A methionine on a helix of the plasmid stabilization protein from Pseudidiomarina lies at the heart of the site considered here, ringed by side chains from a nanobody's loops and framework.

Target sequence: MIFWEMDALQDRFEFYRFIHAENPIAAERADVHLVKAIQRLEQFPELGVKRPDLPGRFLVIPSLSLTVLYTHELKEAVTTVYILRAWHEKRHYPPPFKQPSANS

Starting nanobody: QVQLQESGGGLVQAGGSLRLSCAASGFTSSILIMGWYRQAPGKEREFVAAIDIYGNTLYADSVKGRFTISRDNAKNTVYLQMNSLKPEDTAVYYCAALDRYRGLKTTYWGQGTQVTVSS

Modelled complex:
């Protein structure tokens, strides 16, 4: 399952709007690409690189110039991926974030 | 402080439609996103749909083409039109809002409304 934190949805909306200002068709295609990249995490939740000084993992999507911070948990045979933030990849750290409330 | 109240849930046969509403009170004009999440019995809460202050919309793939989110800024209300309902759509539906309050972004949750789709 994919859980989009509201801060991550705001990041996704900002990414969409940034591209849409120049090319609406490209914005839609970029969002579809982002969603597909994130959906791979349901099968491969450890695909992103764990950072020792940060919670969770970074998924880098070079074609979109995006880095995604996410966590995951396995509960009752279901993998849930929590999308925490997404940002331009030249930034080395995520923007401020909150871990999902389901994390005990 | 924002308070969110969902309504419009109920029992419906498969293939039917429902319209959920979520009214915000204590709302300032800086609500960045409003949206819907759902939690089925024995599952984690999942994202359903969201709409920003400009009217752009995002949907979970499982509901795309069947559900429509809309927003009435004058009433501080968000709606979820749910068409072609399936038993898999049975869940408690939660309204959520991302608000800029006192310079901080905060997520607020409603209490939930039950949607039950019978086969």
């Amino acid at each position: 399952m994919i859980f989009w934190e509201m801060d991550a949805l705001q990041d996704r909306f900002e990414f969409y709007r940034f591209i849409h200002a120049e090319n609406p068709i490209a914005a839609e295609r970029a969002d579809v690409h982002l969603v597909k990249a994130i959906q791979r995490l349901e099968q491969f939740p450890e695909l992103g690189v764990k950072r020792p000084d940060l919670p969770g993992r970074f998924l880098v999507i070079p074609s979109l110039s995006l880095t995604v911070l996410y966590t995951h948990e396995l509960k009752e045979a279901v993998t849930t991926v929590y999308i925490l933030r997404a940002w331009h990849e030249k930034r080395h750290y995520p923007p401020p974030f909150k871990q999902p409330s389901a994390n005990s | 402080q924002v308070q969110l109240q969902e309504s419009g849930g109920g029992l419906v046969q498969a293939g039917g439609s429902l319209r959920l509403s979520c009214a915000a009170s204590g709302f300032t004009s800086s609500i960045l996103i409003m949206g819907w999440y759902r939690q089925a019995p024995g599952k984690e809460r999942e994202f359903v749909a969201a709409i920003d202050i400009y009217g752009n919309t995002l949907y979970a793939d499982s509901v795309k083409g069947r559900f429509t989110i809309s927003r009435d800024n004058a009433k501080n209300t968000v709606y979820l039109q749910m068409n072609s309902l399936k038993p898999e759509d049975t869940a408690v539906y939660y309204c959520a809002a991302l608000d800029r309050y006192r310079g901080l972004k905060t997520t607020y949750w409603g209490q939930g409304t039950q949607v039950t789709v019978s086969s």

All structures are computed, and the effect of each substitution is inferred from how a model rates the predicted interface, with nothing measured. Residues are numbered sequentially along each chain, without an antibody numbering scheme. Each design is made from the parent, the best variant so far, and compared with it. Substitutions are always in the binder.

Q: Ile33, in the CDR1 loop, rests against Met6, Leu9, Gln10 and Phe13 on the target helix. What does Ile33Val do?

A: Predicted affinity rises, and this design becomes the parent. Valine gives up Leu9 but keeps the other contacts, while binder Leu98 gains one with target Asp7. Valine is branched like isoleucine but a carbon smaller, which may let the helix settle more comfortably against the binder.

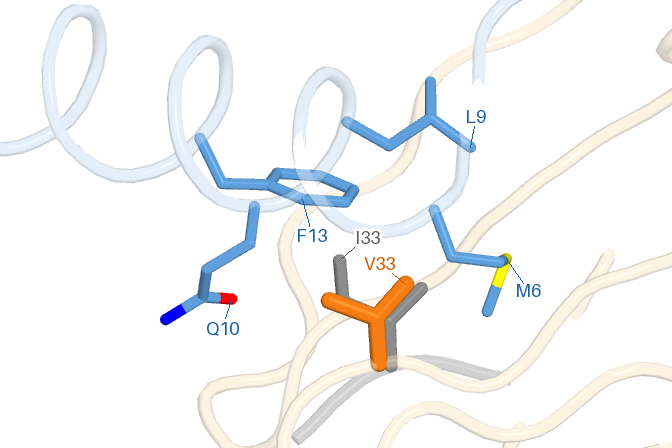
Ile33Val beside target Met6, Leu9, Gln10 and Phe13, with the old side chain in gray, the new one in orange and target residues in blue. Only one of the repeated predictions is pictured each time, with dashes for its possible hydrogen bonds; the description keeps to bonds found in a majority of the models.

Q: Thr107, in CDR3, lies against target Met6. How does Thr107Leu fare?

A: Predicted binding is much weaker. Leucine still meets Met6, but binder Leu98 loses touch with target Asp7. Although leucine is chemically a natural partner for methionine, its extra bulk may disturb the neighboring packing.

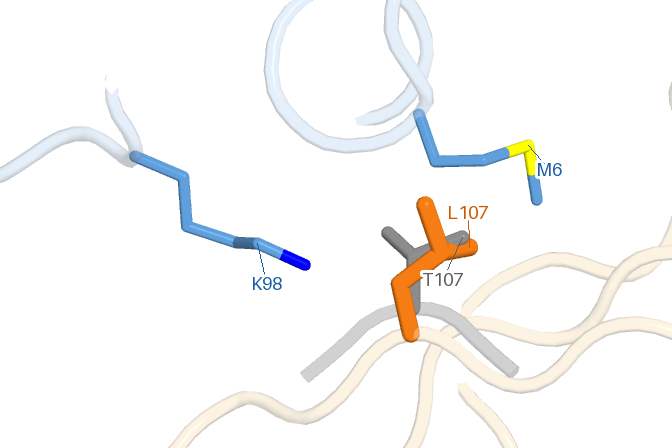
Thr107Leu with the target's Met6 and Lys98.

Q: Tyr54, in CDR2, leans on target Arg17. What follows from Tyr54Glu?

A: Predicted affinity is about the same, so the parent keeps tyrosine. Glutamate stays against Arg17 and forms a salt bridge with it. Elsewhere, binder Glu46 meets target Met1 and binder Lys105 pairs with target Asp7. The cost of taking charged groups out of water may cancel what these pairings offer.

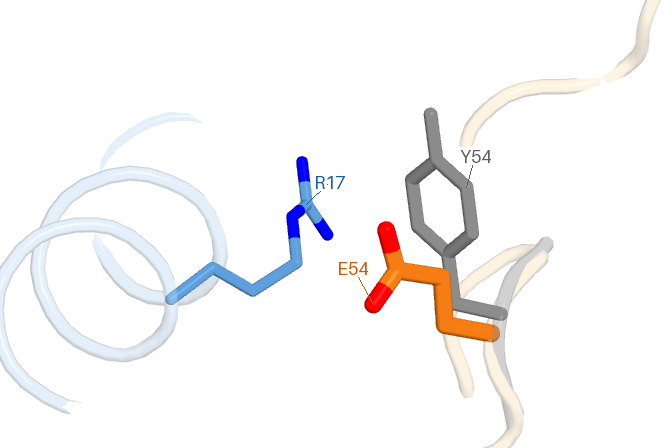
Tyr54Glu next to target Arg17.

Q: In CDR1, Leu32 touches target Gln10, and Val33 touches Met6, Gln10 and Phe13. What happens with Leu32Gly and Val33Ile together?

A: The pair brings a large predicted loss. Glycine has no lasting contact with the target, while isoleucine reaches Leu9 again. Binder Phe47 gains target Trp4, and at target Asp7 binder Lys105 comes into contact as Leu98 drops away. Restoring isoleucine probably explains some of the loss, though this design alone cannot apportion it.

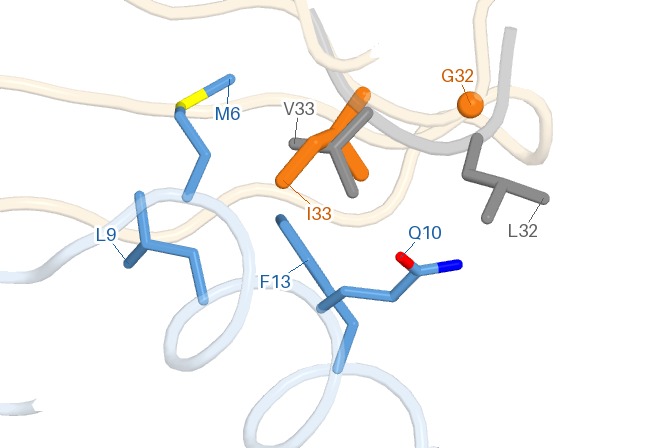
Leu32Gly and Val33Ile facing target Met6, Leu9, Gln10 and Phe13.

Q: What about Leu32Gly alone, replacing the side chain that touches target Gln10?

A: Predicted affinity falls, though less steeply than with the pair. The Gln10 contact disappears and no others change. Glycine also allows the backbone more freedom, so both lost packing and a looser CDR1 could contribute.

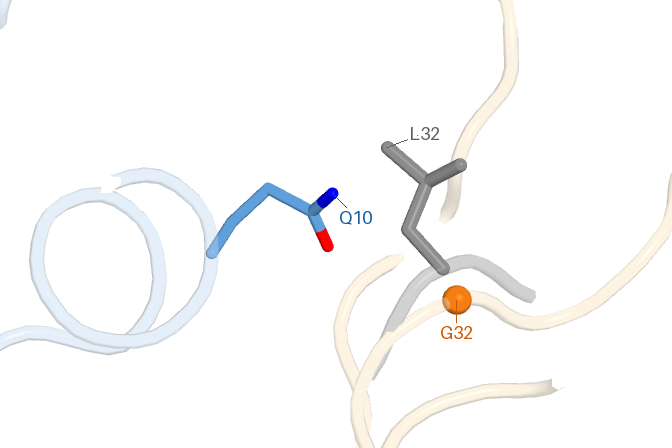
Leu32Gly beside target Gln10.

Q: In CDR2, Ala50 sits against target Phe13, and Leu58 against Arg12 and Phe13. How does a design with Ala50Lys and Leu58Val compare?

A: Predicted binding is far weaker, and the model cannot place the binder with confidence. Lysine may force a long, charged side chain into a hydrophobic spot, and valine may be too short to cover Phe13. Either substitution, or both, could be responsible.

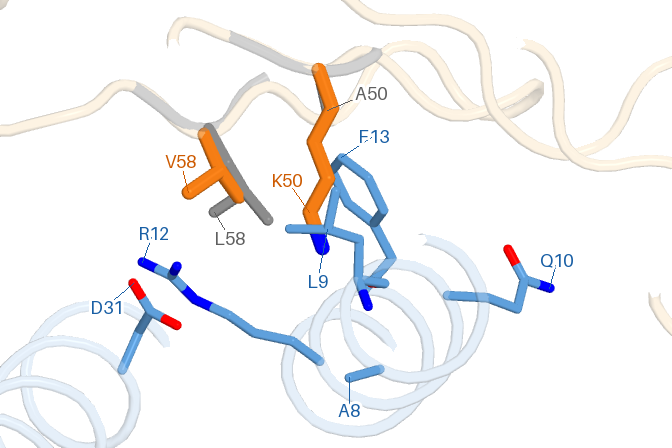
Ala50Lys and Leu58Val laid onto the parent's pose, near target residues including Leu9, Arg12 and Phe13.

Q: Val33 in CDR1 contacts target Met6, Gln10 and Phe13. What is the effect of Val33Leu?

A: It is predicted to weaken binding. Leucine keeps those contacts and extends to Leu9, just as isoleucine does. Both rank below valine, which suggests that the extra carbon crowds the helix. Touching more of the target need not mean fitting it better.

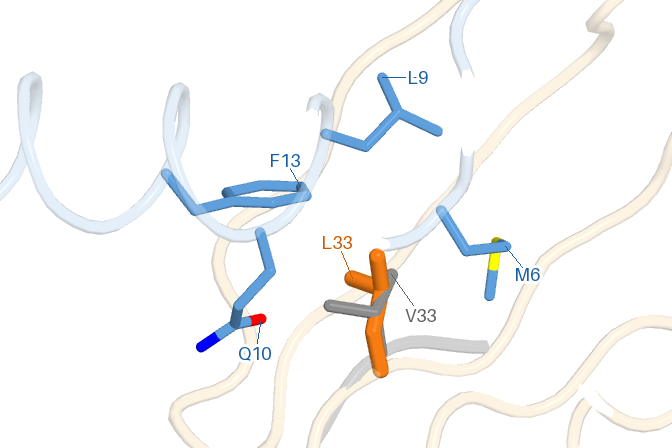
Val33Leu among target Met6, Leu9, Gln10 and Phe13.

Q: Asp52 in CDR2 touches target Phe13 and forms a salt bridge with Arg17, while Lys105 in CDR3 lies near the like charge of target Arg85. What comes of Asp52Phe with Lys105Tyr?

A: Predicted affinity falls sharply, and no reliable arrangement of the complex emerges. Phenylalanine cannot make the salt bridge and needs more room than aspartate. That is a plausible cause, but its effect cannot be separated from the tyrosine's.

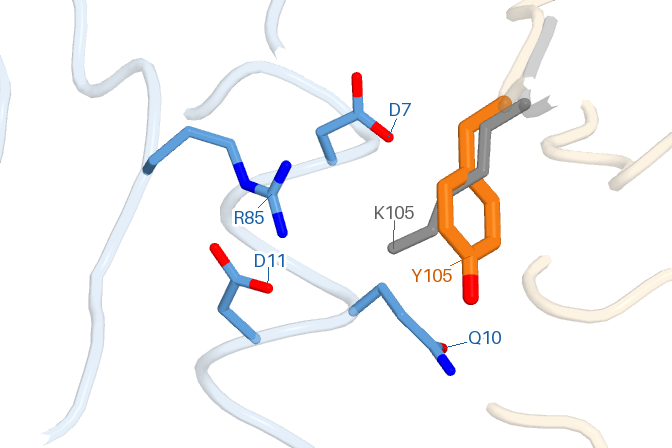
Lys105Tyr laid onto the parent's pose, with target Asp7, Gln10, Asp11 and Arg85.

Q: How does Lys105Arg behave at that same CDR3 position near target Arg85?

A: Predicted binding is essentially unchanged, and lysine stays. Arginine lies against target Asp7 and Gln10 and makes salt bridges with Asp7, Asp11 and Glu14, while remaining close to Arg85. The bridges may only repay the cost of dehydrating and immobilizing a long side chain.

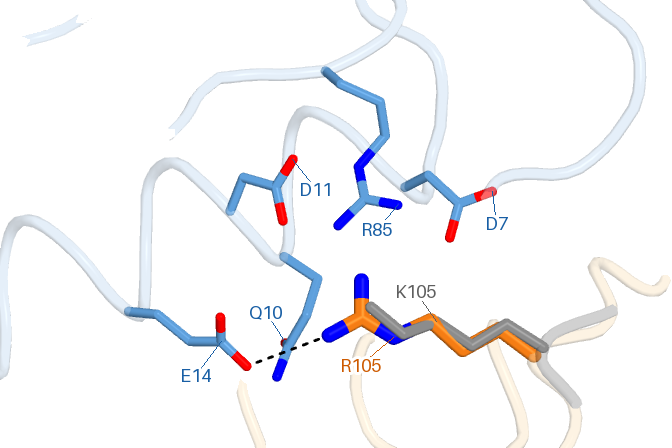
Lys105Arg with target Asp7, Gln10, Asp11, Glu14 and Arg85.

Q: Leu98 in CDR3 nestles against target Met6, Asp7 and Gln10. What does Leu98Ile do?

A: It causes a large predicted loss. Isoleucine keeps Met6 and Asp7 but lets go of Gln10, and binder Lys105 now lies against Asp7 and Gln10. Leucine and isoleucine are isomers, so shape is the likely issue: branching next to the backbone seems to suit this spot poorly.

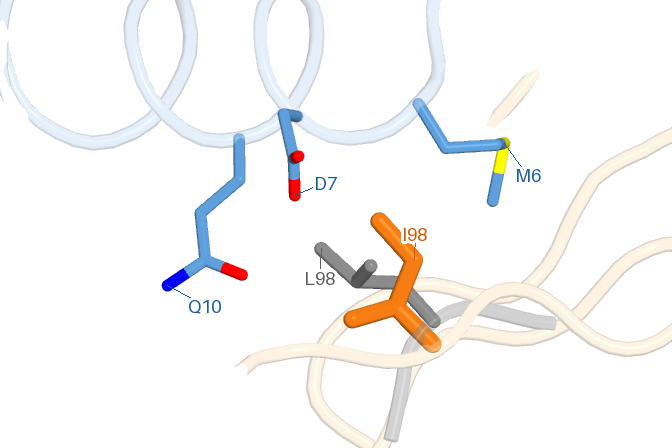
Leu98Ile against target Met6, Asp7 and Gln10.

Q: Thr107 of CDR3 borders target Met6. What is the result of Thr107Asp?

A: Binding is predicted to weaken greatly, and the binder's placement becomes uncertain. A charged carboxylate is probably a poor neighbor for methionine. Taken with the leucine result, this suggests that the position favors a side chain both compact and uncharged.

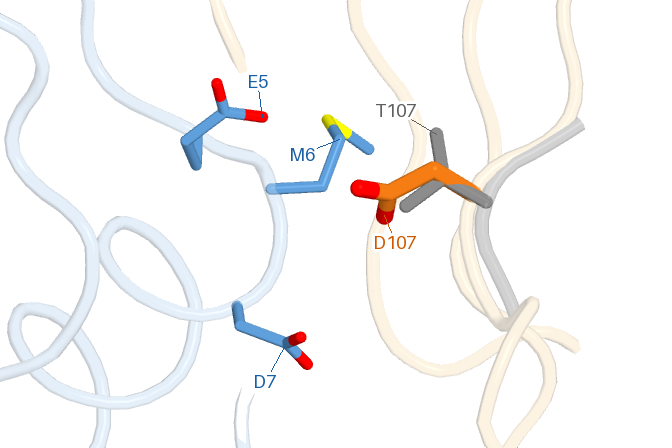
Thr107Asp laid onto the parent's pose, beside target Glu5, Met6 and Asp7.

Q: Met34 in CDR1 only grazes target Met6, and Asp99 in CDR3 has no consistent contact with the target. How do Met34Gly and Asp99Ser fare together?

A: Predicted binding is stronger, and both substitutions pass into the new parent. Gly34 still only brushes Met6, and Ser99 finds no regular partner. The new contacts arise elsewhere, where binder Glu46, Phe47 and Ala50 meet target Met1, Trp4 and Leu9, respectively. An indirect adjustment of the binder's surface is possible, but the contacts do not reveal how it would happen or which substitution matters.

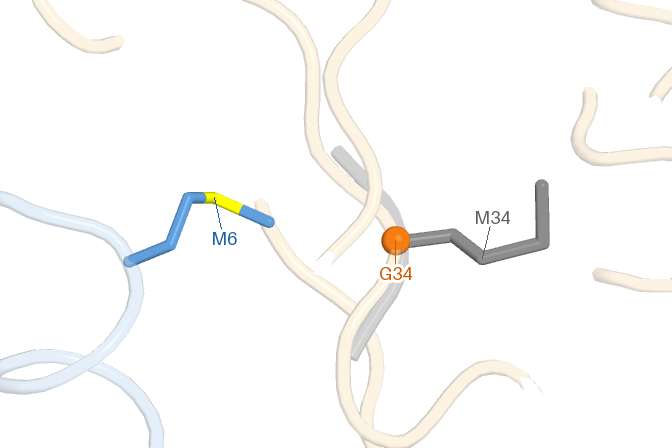
Met34Gly near target Met6.

Q: In this parent, Val33 still meets target Met6, Gln10 and Phe13. What happens with Val33Trp?

A: Predicted affinity drops steeply. Tryptophan adds Leu9, binder Asn56 reaches target Tyr16, binder Tyr59 makes a backbone hydrogen bond to target Arg12, and binder Lys64 pairs with target Glu28. However, the salt bridge from binder Glu44 to target Lys75 breaks, and binder Ala50 and Ala96 part from Leu9 and Met6. The large ring probably acts as a wedge, lifting the helix off those small residues.

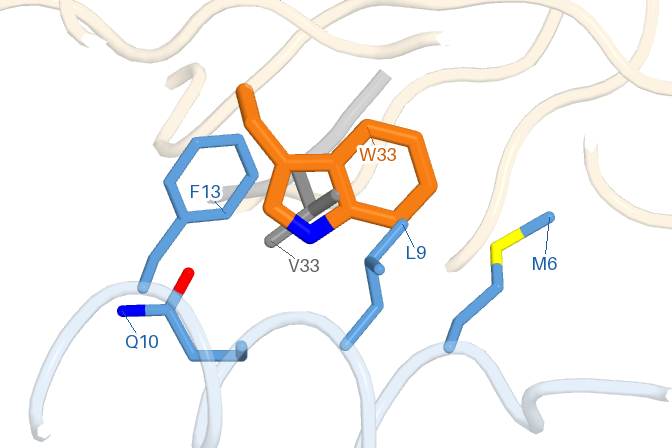
Val33Trp with target Met6, Leu9, Gln10 and Phe13.

Q: Ala96, at the base of CDR3, touches target Met6. How does Ala96Trp compare?

A: The predicted loss is large, and the model settles on no trustworthy pose. Met6 is already surrounded by binder residues such as Tyr37, Leu98 and Thr107, so there is probably no room for an indole ring in place of a methyl group.

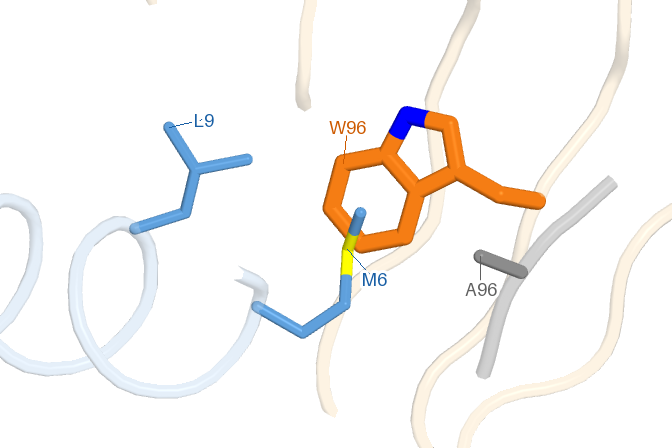
Ala96Trp beside target Met6 and Leu9.

Q: What does Val33Tyr do where the CDR1 valine faces target Met6, Gln10 and Phe13?

A: It is predicted to weaken binding severely, leaving the complex too uncertain for contacts to be read. Isoleucine, leucine, tryptophan and tyrosine all rank below valine, with the aromatics furthest behind, as would be expected if space here is tight.

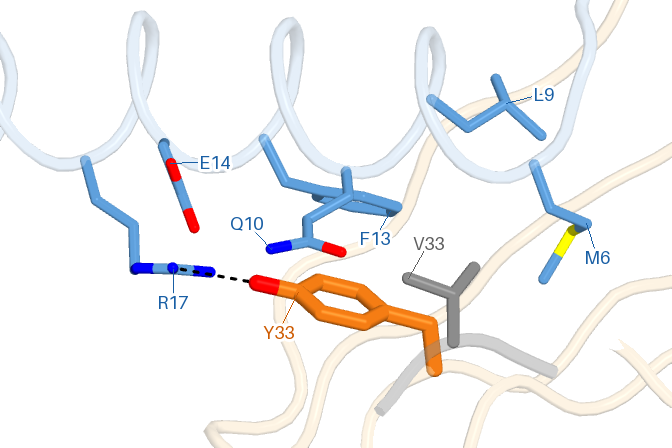
Val33Tyr with target Met6, Leu9, Gln10, Phe13, Glu14 and Arg17.

Q: Leu58 in CDR2 lies across target Arg12 and Phe13. What follows from Leu58Met?

A: There is a predicted gain, and the design takes over as parent. Methionine keeps both contacts and adds target Tyr16, which binder Asn56 now touches too. Its longer, unbranched side chain probably follows the helix surface more closely, and sulfur generally sits well against aromatic rings.

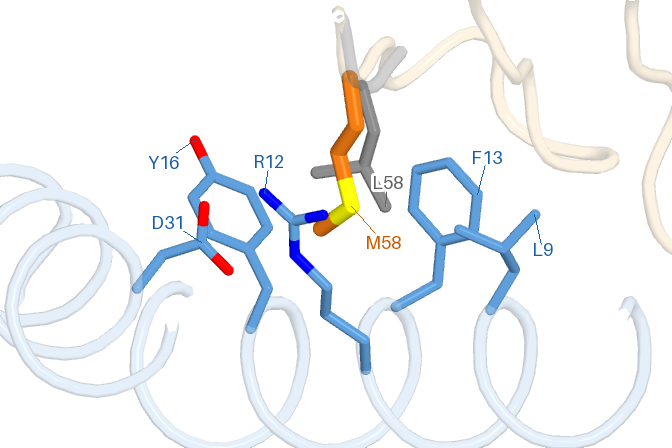
Leu58Met near target Leu9, Arg12, Phe13, Tyr16 and Asp31.

Q: Ala50 in CDR2 now contacts target Leu9 and Phe13. What is the effect of Ala50Trp?

A: Predicted binding is much weaker, with no dependable placement of the binder. Alanine presumably leaves the space that these hydrophobic target side chains occupy. Crowding would also fit the earlier design containing Ala50Lys, although that one carries a second substitution.

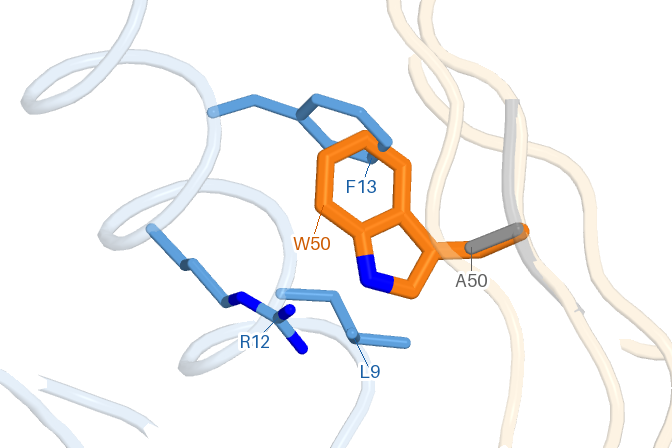
Ala50Trp laid onto the parent's pose, with target Leu9, Arg12 and Phe13.

Q: Met58 in CDR2 spans target Arg12, Phe13 and Tyr16. How does Met58Gln fare?

A: Predicted affinity falls. Glutamine stays against Arg12 and Phe13 and adds a hydrogen bond to Arg12, but it loses Tyr16. Elsewhere, binder Leu32 regains a contact with target Gln10 that the parent lacks. Glutamine is close to methionine in length, so its polar tip is probably the poorer match for this aromatic patch.

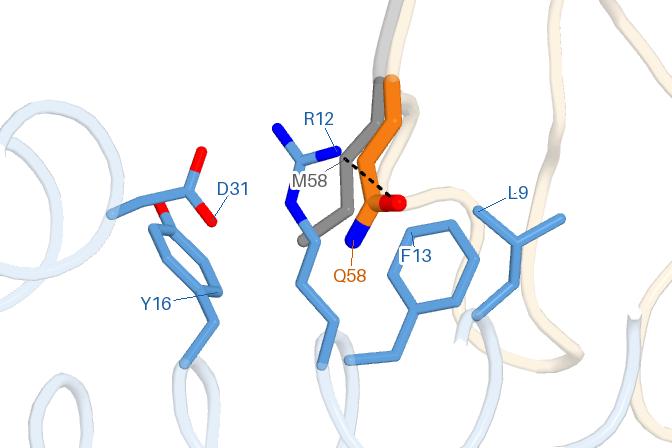
Met58Gln with target Leu9, Arg12, Phe13, Tyr16 and Asp31.

Q: What comes of Met58Asp, replacing the same methionine against target Arg12, Phe13 and Tyr16?

A: A large predicted loss results. The binder shifts on the target, and aspartate holds no steady contact, even with Arg12. Binder Phe47 leaves target Trp4, the salt bridge from binder Asp52 to target Arg17 breaks, and so does the hydrogen bond from binder Asp61 to target Gln39. A short, charged side chain seems unable to supply the nonpolar packing that helps seat CDR2.

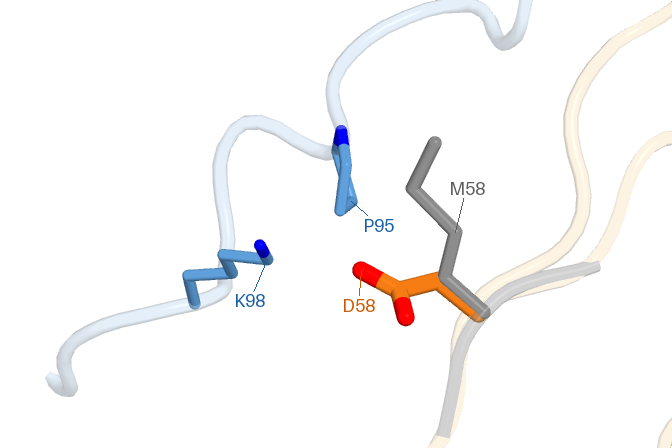
Met58Asp with the parent laid onto the new pose, near the target's Pro95 and Lys98.

The highest-ranked design of the series carries Ile33Val, Met34Gly, Leu58Met and Asp99Ser. Its interface is modelled with confidence, and its predicted binding is far stronger than that of the starting nanobody.

Final nanobody: QVQLQESGGGLVQAGGSLRLSCAASGFTSSILVGGWYRQAPGKEREFVAAIDIYGNTMYADSVKGRFTISRDNAKNTVYLQMNSLKPEDTAVYYCAALSRYRGLKTTYWGQGTQVTVSS

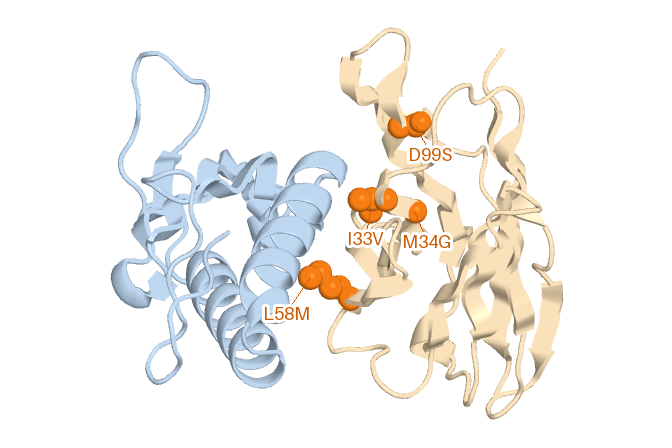
The whole final complex, with the target in pale blue, the binder in pale orange and side chains that differ from the start as orange spheres.

Against this target, the predictions favor a close-fitting, largely nonpolar surface for the helix face bearing Met6, Leu9 and Phe13. At the binder's center, that means small side chains: valine at 33, alanine at 50 and 96, and compact, neutral threonine at 107. Longer hydrophobic side chains suit the flanks, with leucine at 98 reaching target Gln10 and methionine at 58 reaching target Tyr16. Leucine is preferred to glycine at 32, although it has no steady contact in the final complex, and Gly34 and Ser99 are supported only as a pair.

The binder's framework completes the modelled interface, with Tyr37, Arg45, Phe47 and Trp109 covering the target strand at Phe3 and Trp4, though no design tests those positions. Binder Glu44 and Asp52 form salt bridges with target Lys75 and Arg17, but adding bridges at 54 or 105 leaves predicted affinity about level. The predictions argue against aromatic bulk at 33, 50 or 96, aspartate at 58 or 107, a polar tip at 58 and branching next to the backbone at 98. Overall, they reward side chains that match the available space more than those that simply add contacts.